# Fitting a nanobody to a helical face of PspE

Covering exposed leucines and isoleucines is a chemical problem when charged and polar groups lie among them, because any such group that loses its water needs a new partner. This site on the thiosulfate sulfurtransferase PspE from Acholeplasma presents that mixture across its helices and adjoining loops. The binder is a nanobody of 119 residues. Every structure and change in binding here is a prediction, with no measurement behind it.

Target sequence: MFQKITTSELEKLMQLGNIKIIDVREKDEVDSGHIEGIIHIPLGELTSHLNKLKKNQVYYIICRTGNRSHIAAEILTELGYKVVNILGGMSCYNGELA

Starting nanobody: QVQLVESGGGLVQAGGTLKLSCAASGSSFRILRMAWYRQAPGKQRELVASILLGGYITYADSVKGRFTISKDNAENTLYLRMNSLKPEDTAVYYCKADVRRGNELALYWGQGTQVTVSS

Backbone model:
Amino acid sequence: MFQKITTSELEKLMQLGNIKIIDVREKDEVDSGHIEGIIHIPLGELTSHLNKLKKNQVYYIICRTGNRSHIAAEILTELGYKVVNILGGMSCYNGELA
Amino acid sequence: QVQLVESGGGLVQAGGTLKLSCAASGSSFRILRMAWYRQAPGKQRELVASILLGGYITYADSVKGRFTISKDNAENTLYLRMNSLKPEDTAVYYCKADVRRGNELALYWGQGTQVTVSS
């Protein structure tokens, strides 16, 4: 279906640069702290913003705990996108915030 | 292809309740999202509530706590229960389905049902 990685694995990949992250949390959650450079698409609006995404690009999908991002990853995978779900979400993320 | 038929609209006094239905029919299809939108006179069409494959639900701030979206998967029918209705809720309510077709998204809209809330 789609791959899954931990927040620790995500943090290591971020140090290598040029990964694309979609944050599917609500605006107020993102405003309270988020990873710099994320593509913000609230889960409920996901299918309305597909024009922001490319099928030849891998996207790492994050939410607060991993549940919403799992749903997003299922939908995007069904539509032919390449995605990875971040287990534990922002709750387990220990990197820098913007 | 998918056809969407809304029902349940009408005239109701402020504080009242209505239940909208949207029946989805057609050939074999996989619905990724169903949603209610509304358009008041002179305004842009806006999202009211949505439900995704897997059951994730979103509400517009203006309807949270008053409206409830649900879906009967066996009947492919989307519902919107509207409680504590206000004149500001007066609009044409549209059902939308986002349907998987191969690797593409196909969008279907209903014809709309009028909801009028009198003060």

Numbering is sequential along each chain and follows no antibody scheme. In the starting model, the nanobody's CDR1 loop meets target Glu78, Leu79 and the backbone of Gly44. CDR2 covers target Leu43, Arg68, Ile71 and Ile75, while CDR3 reaches target Thr47, Leu50, Lys55, Glu78 and Leu79. Each step modifies the working design, meaning the best so far, and is compared with it.

## The surface around target Thr47 and Leu79

The first step puts isoleucine in place of binder Thr58 in CDR2 and tyrosine in place of Leu105 in CDR3. Predicted binding is greatly reduced, and neither is kept. Thr58 only grazes target Gly44, whereas Leu105 nestles against target Thr47, Leu50 and Leu79. The variant cannot be placed reliably, so its contacts are unknown. I suspect that a rigid, hydroxyl-tipped ring fits the leucine's space poorly, though either replacement could be responsible.

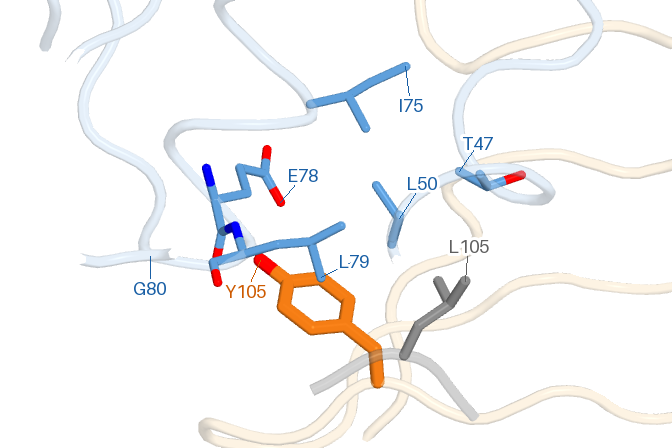
Tyrosine (orange) in place of binder Leu105 (gray), overlaid on the earlier pose, with target residues in blue, including Thr47, Leu50 and Leu79. Dashes in these pictures mark polar contacts in a single prediction; the text goes by what most predictions agree on, which may be fewer bonds.

In CDR1, lysine in place of binder Arg30 together with phenylalanine in place of Leu32 leaves predicted binding essentially unchanged. The lysine keeps the salt bridge to target Glu78 but loses arginine's packing against it. The phenylalanine touches Glu78 as well as the leucine's partner, target Leu79. Loss and gain may cancel, and the starting design stays.

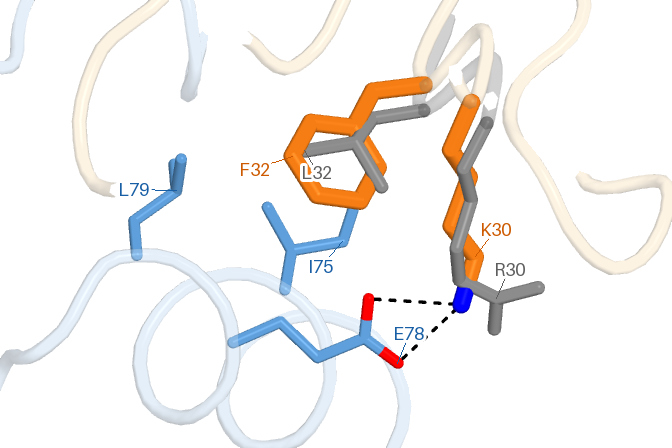
Phenylalanine in place of binder Leu32 and lysine in place of Arg30, beside target Ile75, Glu78 and Leu79.

With proline in place of binder Leu52 in CDR2 and glutamine in place of Asp98 in CDR3, the design is far inferior by the score and is set aside. Leu52 rests on target Leu43 and Ile75, and Asp98 lies against target Thr47 and hydrogen-bonds to it. No dependable pose emerges afterward. Proline could distort the backbone, and the longer glutamine could misplace the hydrogen bond, but this step cannot separate the two.

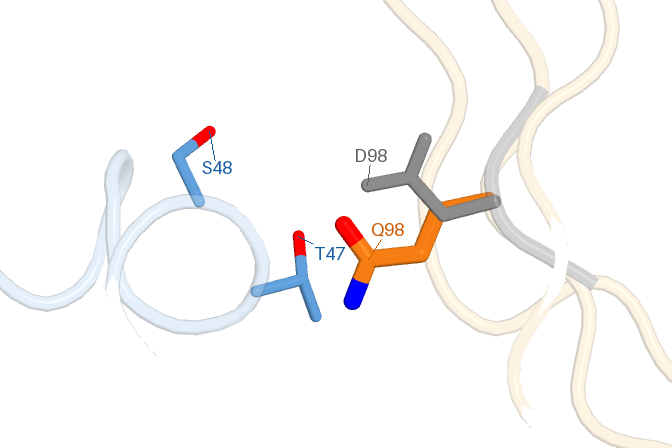
Glutamine in place of binder Asp98, overlaid on the earlier pose near target Thr47 and Ser48.

Pairing lysine in place of binder Arg30 with leucine in place of Asn103, in CDR3, is predicted to boost binding. Both enter the working design. This time Lys30 retains both the packing and the salt bridge with target Glu78. Leu103 preserves the hydrogen bond to target Lys55, which uses the binder's backbone, and extends its contact from target Leu79 to Gly80. Binder Leu32 and Arg100 also settle against Glu78. A less polar side chain plausibly suits the neighbourhood of Leu79, although the credit belongs to the pair.

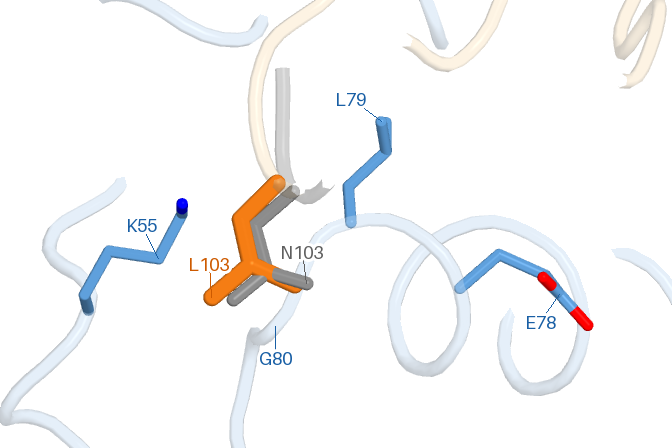
Leucine in place of binder Asn103, with target Lys55, Glu78, Leu79 and Gly80.

## CDR2 and the tip of CDR3

Phenylalanine in place of binder Leu52 reduces predicted binding, so leucine stays. The ring keeps the contacts with target Leu43 and Ile75 and adds Ile71, so the contacts alone do not explain the loss. A branched aliphatic side chain may simply mesh with this patch better than a larger, flat ring.

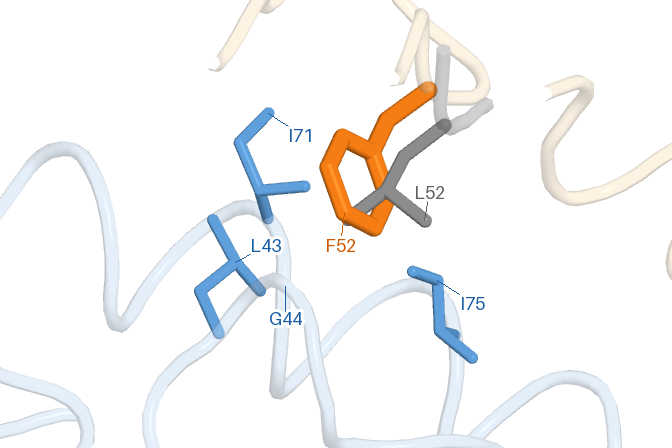
Phenylalanine in place of binder Leu52, facing target Leu43, Gly44, Ile71 and Ile75.

The next step, aspartate in place of binder Gly102 in CDR3, is superior by the score and is carried forward. The glycine just brushes target Glu78, and the aspartate has no consistent partner on the target, so no direct contact accounts for the gain. Aspartate might restrain the turn, since it has less backbone freedom than glycine, but that is conjecture.

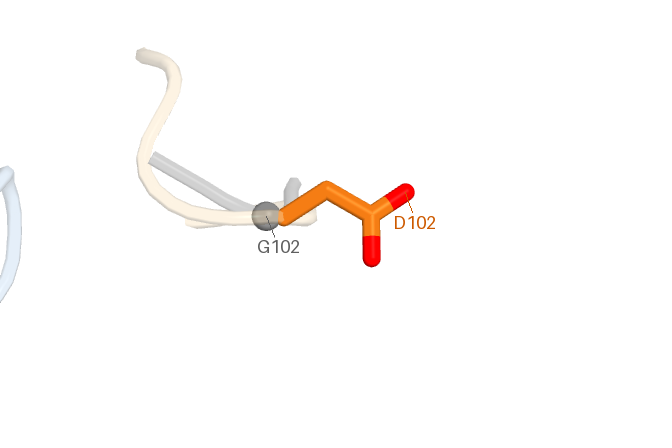
Aspartate in place of binder Gly102, with no target residue near enough to draw.

Tyrosine in place of binder Gly54, in CDR2, is predicted to diminish binding and is dropped. The glycine makes only glancing contact with target Ile71. The tyrosine leans on target Glu74, and elsewhere binder Leu105 regains a contact with target Leu79. Perhaps this turn needs glycine's small size or flexibility more than it needs the added surface.

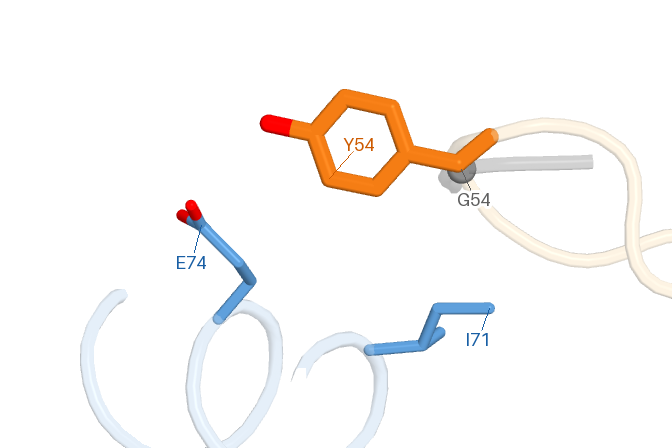
Tyrosine in place of binder Gly54, beside target Ile71 and Glu74.

Combining aspartate in place of binder Tyr56, in CDR2, with tyrosine in place of Leu103 sharply reduces predicted binding. Neither is adopted. In the working design, Tyr56 lies across target Leu43 and Arg68 and hydrogen-bonds to target Glu26, while Leu103 engages target Lys55 and Leu79. The variant finds no trustworthy position. Aspartate would remove the ring and bring a negative charge toward Glu26, which makes it a reasonable suspect, though it is not tested alone.

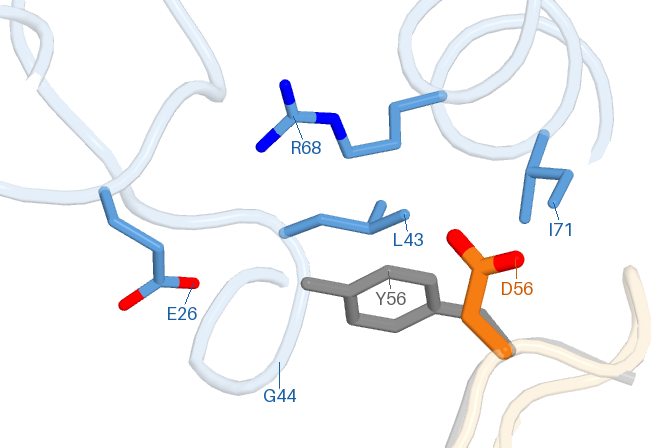
Aspartate in place of binder Tyr56, overlaid on the earlier pose near target Glu26, Leu43 and Arg68.

A design with threonine in place of binder Leu53, in CDR2, is inferior by the score, and the leucine remains. Both side chains touch target Ile75, but the shorter, more polar threonine probably covers it less well. Nearby, binder Leu32 loses its contact with target Glu78, while binder Arg33 recovers a hydrogen bond to the backbone of target Gly44 that has lapsed in the working design.

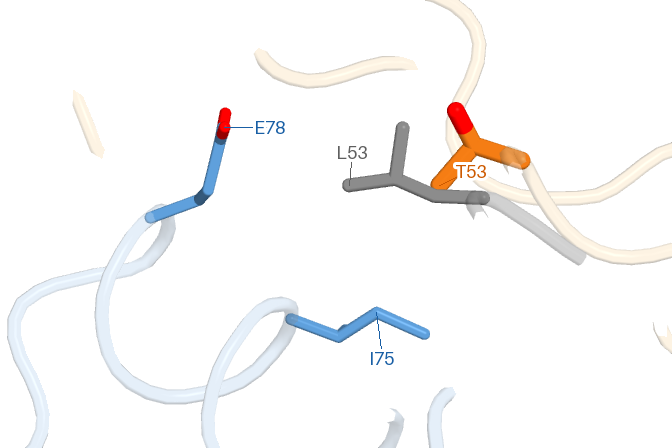
Threonine in place of binder Leu53, with target Ile75 and Glu78.

## The target's stretch from Gly44 to Leu50

Tryptophan in place of binder Leu105 is predicted to diminish binding severely and is not retained. The leucine sits against target Thr47 and Leu50, whereas the tryptophan variant has no reliable arrangement on the target. Both designs with an aromatic residue here fare badly, and this one carries no other replacement. The likely reading is that the space is too tight for a large ring.

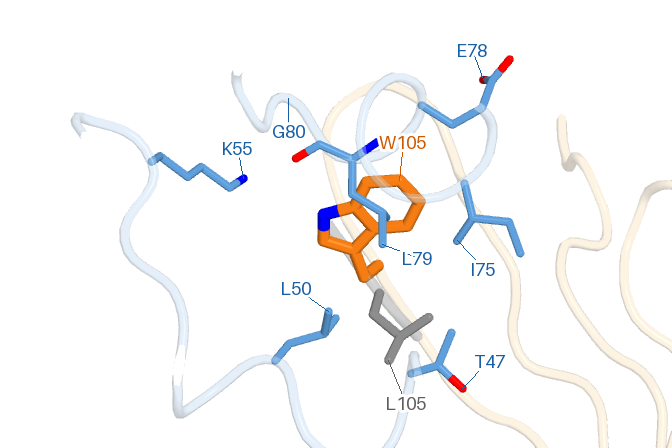
Tryptophan in place of binder Leu105, overlaid on the earlier pose among target residues including Thr47, Leu50 and Leu79.

With proline in place of binder Arg33, in CDR1, predicted binding is greatly reduced, and the working design stands. Arg33 at this point only skims target Gly44 and Thr47, yet the proline variant cannot be positioned with any certainty. Such slight contacts hardly explain so large a loss. Proline lacks an amide hydrogen and restricts the backbone, so it may disturb the local fold.

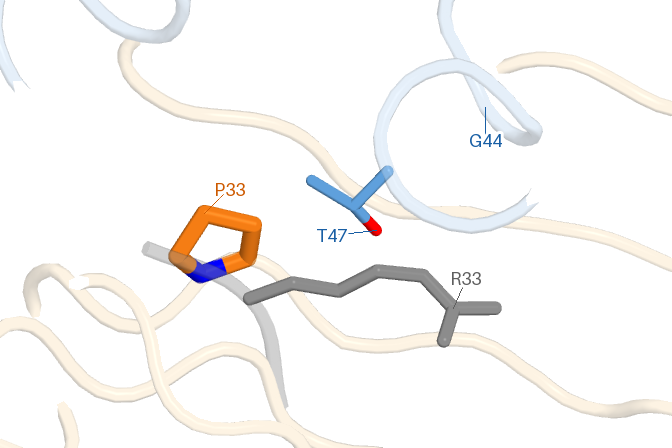
Proline in place of binder Arg33, overlaid on the earlier pose beside target Gly44 and Thr47.

Lysine in place of binder Arg33 improves predicted binding and joins the working design. Where the arginine makes marginal contact, Lys33 hydrogen-bonds to the backbone of target Gly44. Arginine forms that bond in some of the models too, so the advantage may be that lysine's compact charged tip reaches the carbonyl more comfortably.

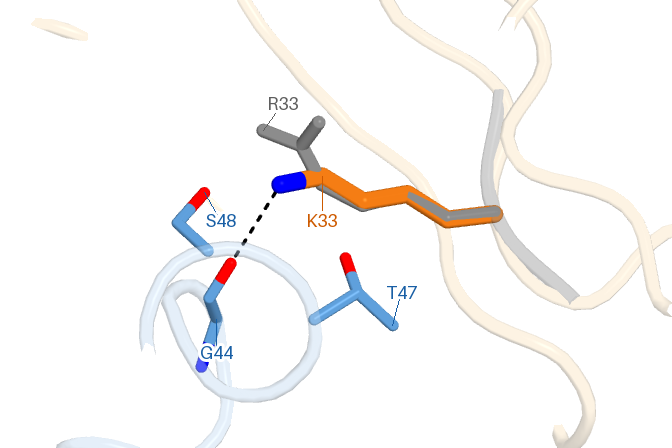
Lysine in place of binder Arg33, with target Gly44, Thr47 and Ser48.

## Along CDR3 and across to CDR2

Valine in place of binder Leu107, toward the end of CDR3, leaves predicted binding about the same and is not taken up. Neither side chain makes a lasting contact with the target, which fits the indifference to a modest trim.

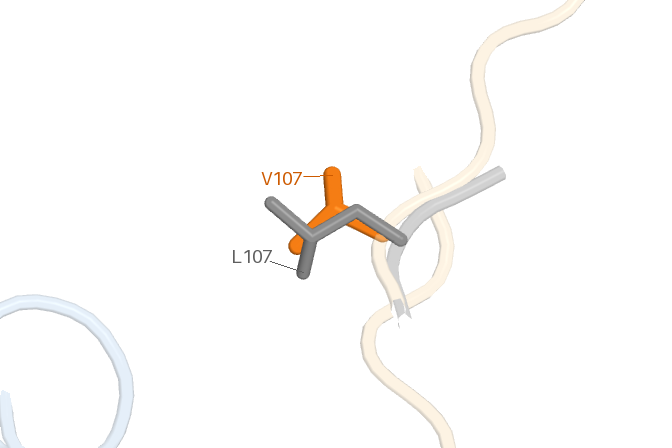
Valine in place of binder Leu107, with no target residue close enough to show.

Tyrosine in place of binder Leu103, now on its own, is roughly level by the score, so leucine is retained. The backbone hydrogen bond to target Lys55 and the contact with target Leu79 persist. The ring also reaches target Gly80, while binder Tyr56 loses its hydrogen bond to target Glu26. Position 103 appears to have room for either side chain, which points to aspartate at 56 as the likelier cause of the earlier paired loss.

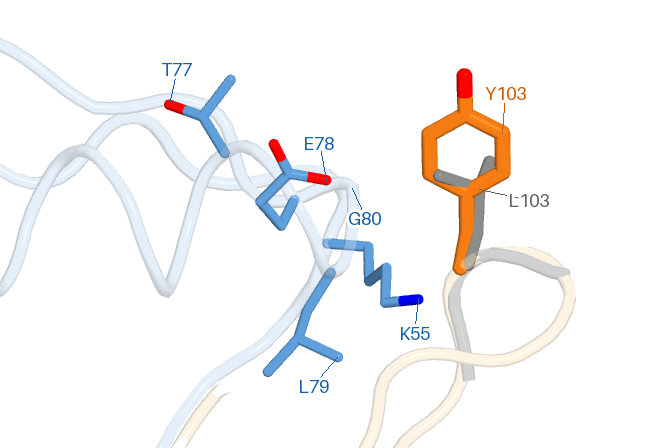
Tyrosine in place of binder Leu103, near target Lys55, Leu79 and Gly80.

When tyrosine in place of binder Leu103 is combined with valine in place of Leu107, predicted binding is again effectively unchanged. Tyr103 keeps the leucine's links to target Lys55 and Leu79 and adds Gly80, and position 107 still has no regular partner. The two show no sign of cooperating, and neither is kept.

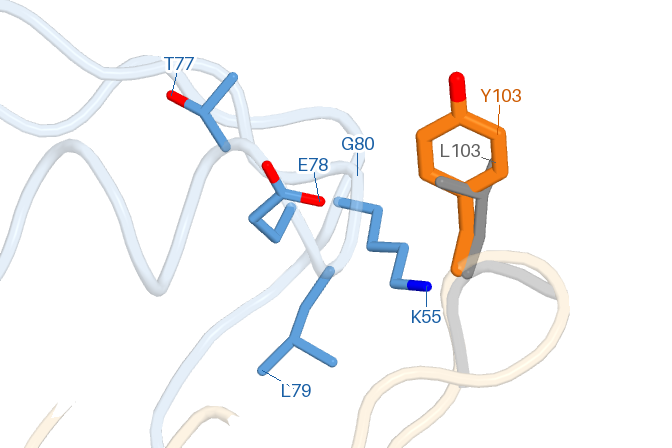
Tyrosine in place of binder Leu103 in the paired variant, with target Lys55 and Thr77 through Gly80.

Arginine in place of binder Leu52, along with threonine in place of Arg100 in CDR3, is far inferior by the score and is discarded. Leu52 covers target Leu43 and Ile75, while Arg100 lies along target Glu78 and Leu79 and forms a salt bridge with the glutamate. The variant yields no credible pose. It would put a charge on a nonpolar patch and also remove an ion pair, and either could be costly.

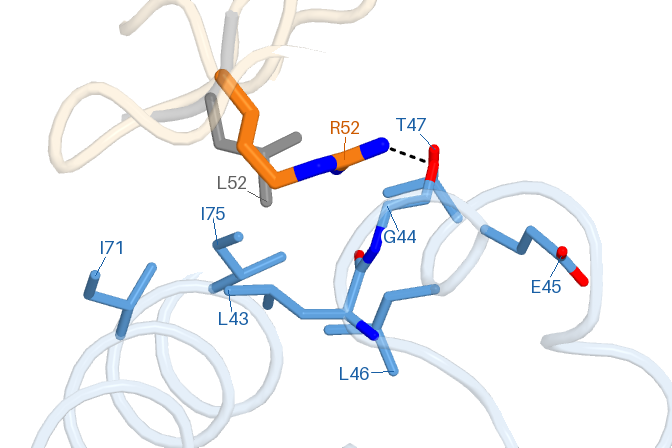
Arginine in place of binder Leu52, overlaid on the earlier pose near target Leu43, Ile71 and Ile75.

## The whole interface

The best design overall carries lysine in place of both Arg30 and Arg33, aspartate in place of Gly102, and leucine in place of Asn103. Its predicted binding is greatly improved over the start, and its interface is modelled with confidence.

Final nanobody: QVQLVESGGGLVQAGGTLKLSCAASGSSFKILKMAWYRQAPGKQRELVASILLGGYITYADSVKGRFTISKDNAENTLYLRMNSLKPEDTAVYYCKADVRRDLELALYWGQGTQVTVSS

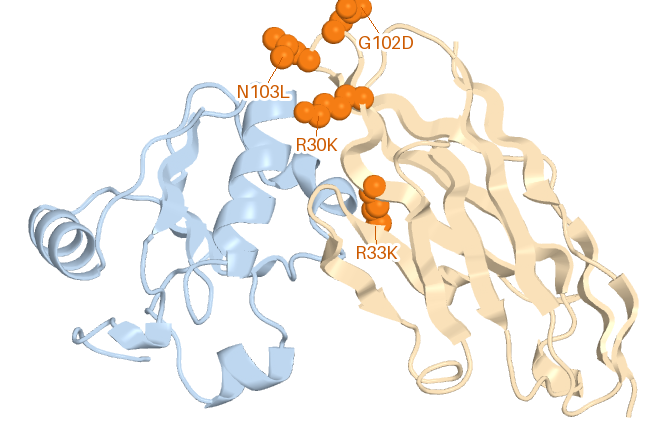
The final complex, with the target in pale blue, the binder in pale orange and the side chains that differ from the start as orange spheres.

The predictions favor a binder that meets this target's nonpolar surface with leucines: Leu52 on target Leu43 and Ile75, Leu53 on Ile75, and Leu105 on Thr47 and Leu50. There is more latitude beside target Leu79, where binder position 103 takes leucine or tyrosine while its backbone bonds to target Lys55, and position 32 appears to take leucine or phenylalanine.

For the polar groups, they favor positive side chains at binder positions 30 and 100 facing target Glu78, and lysine at 33 for the backbone of target Gly44. Binder Tyr56 offers a ring to target Leu43 and Arg68 and a hydrogen bond to Glu26, and binder Asp98 partners target Thr47. The evidence for positions 30, 32, 56, 98 and 100 rests on modelled contacts and paired replacements only. Aspartate is preferred to glycine at binder position 102 despite having no stable contact.

What the predictions disfavor in the binder is aromatic bulk at 52, 54 or 105, threonine at 53, proline at 33, and probably proline or a charge at 52 and an acid at 56. On this surface, a side chain's fit appears to matter more than how many target residues it touches.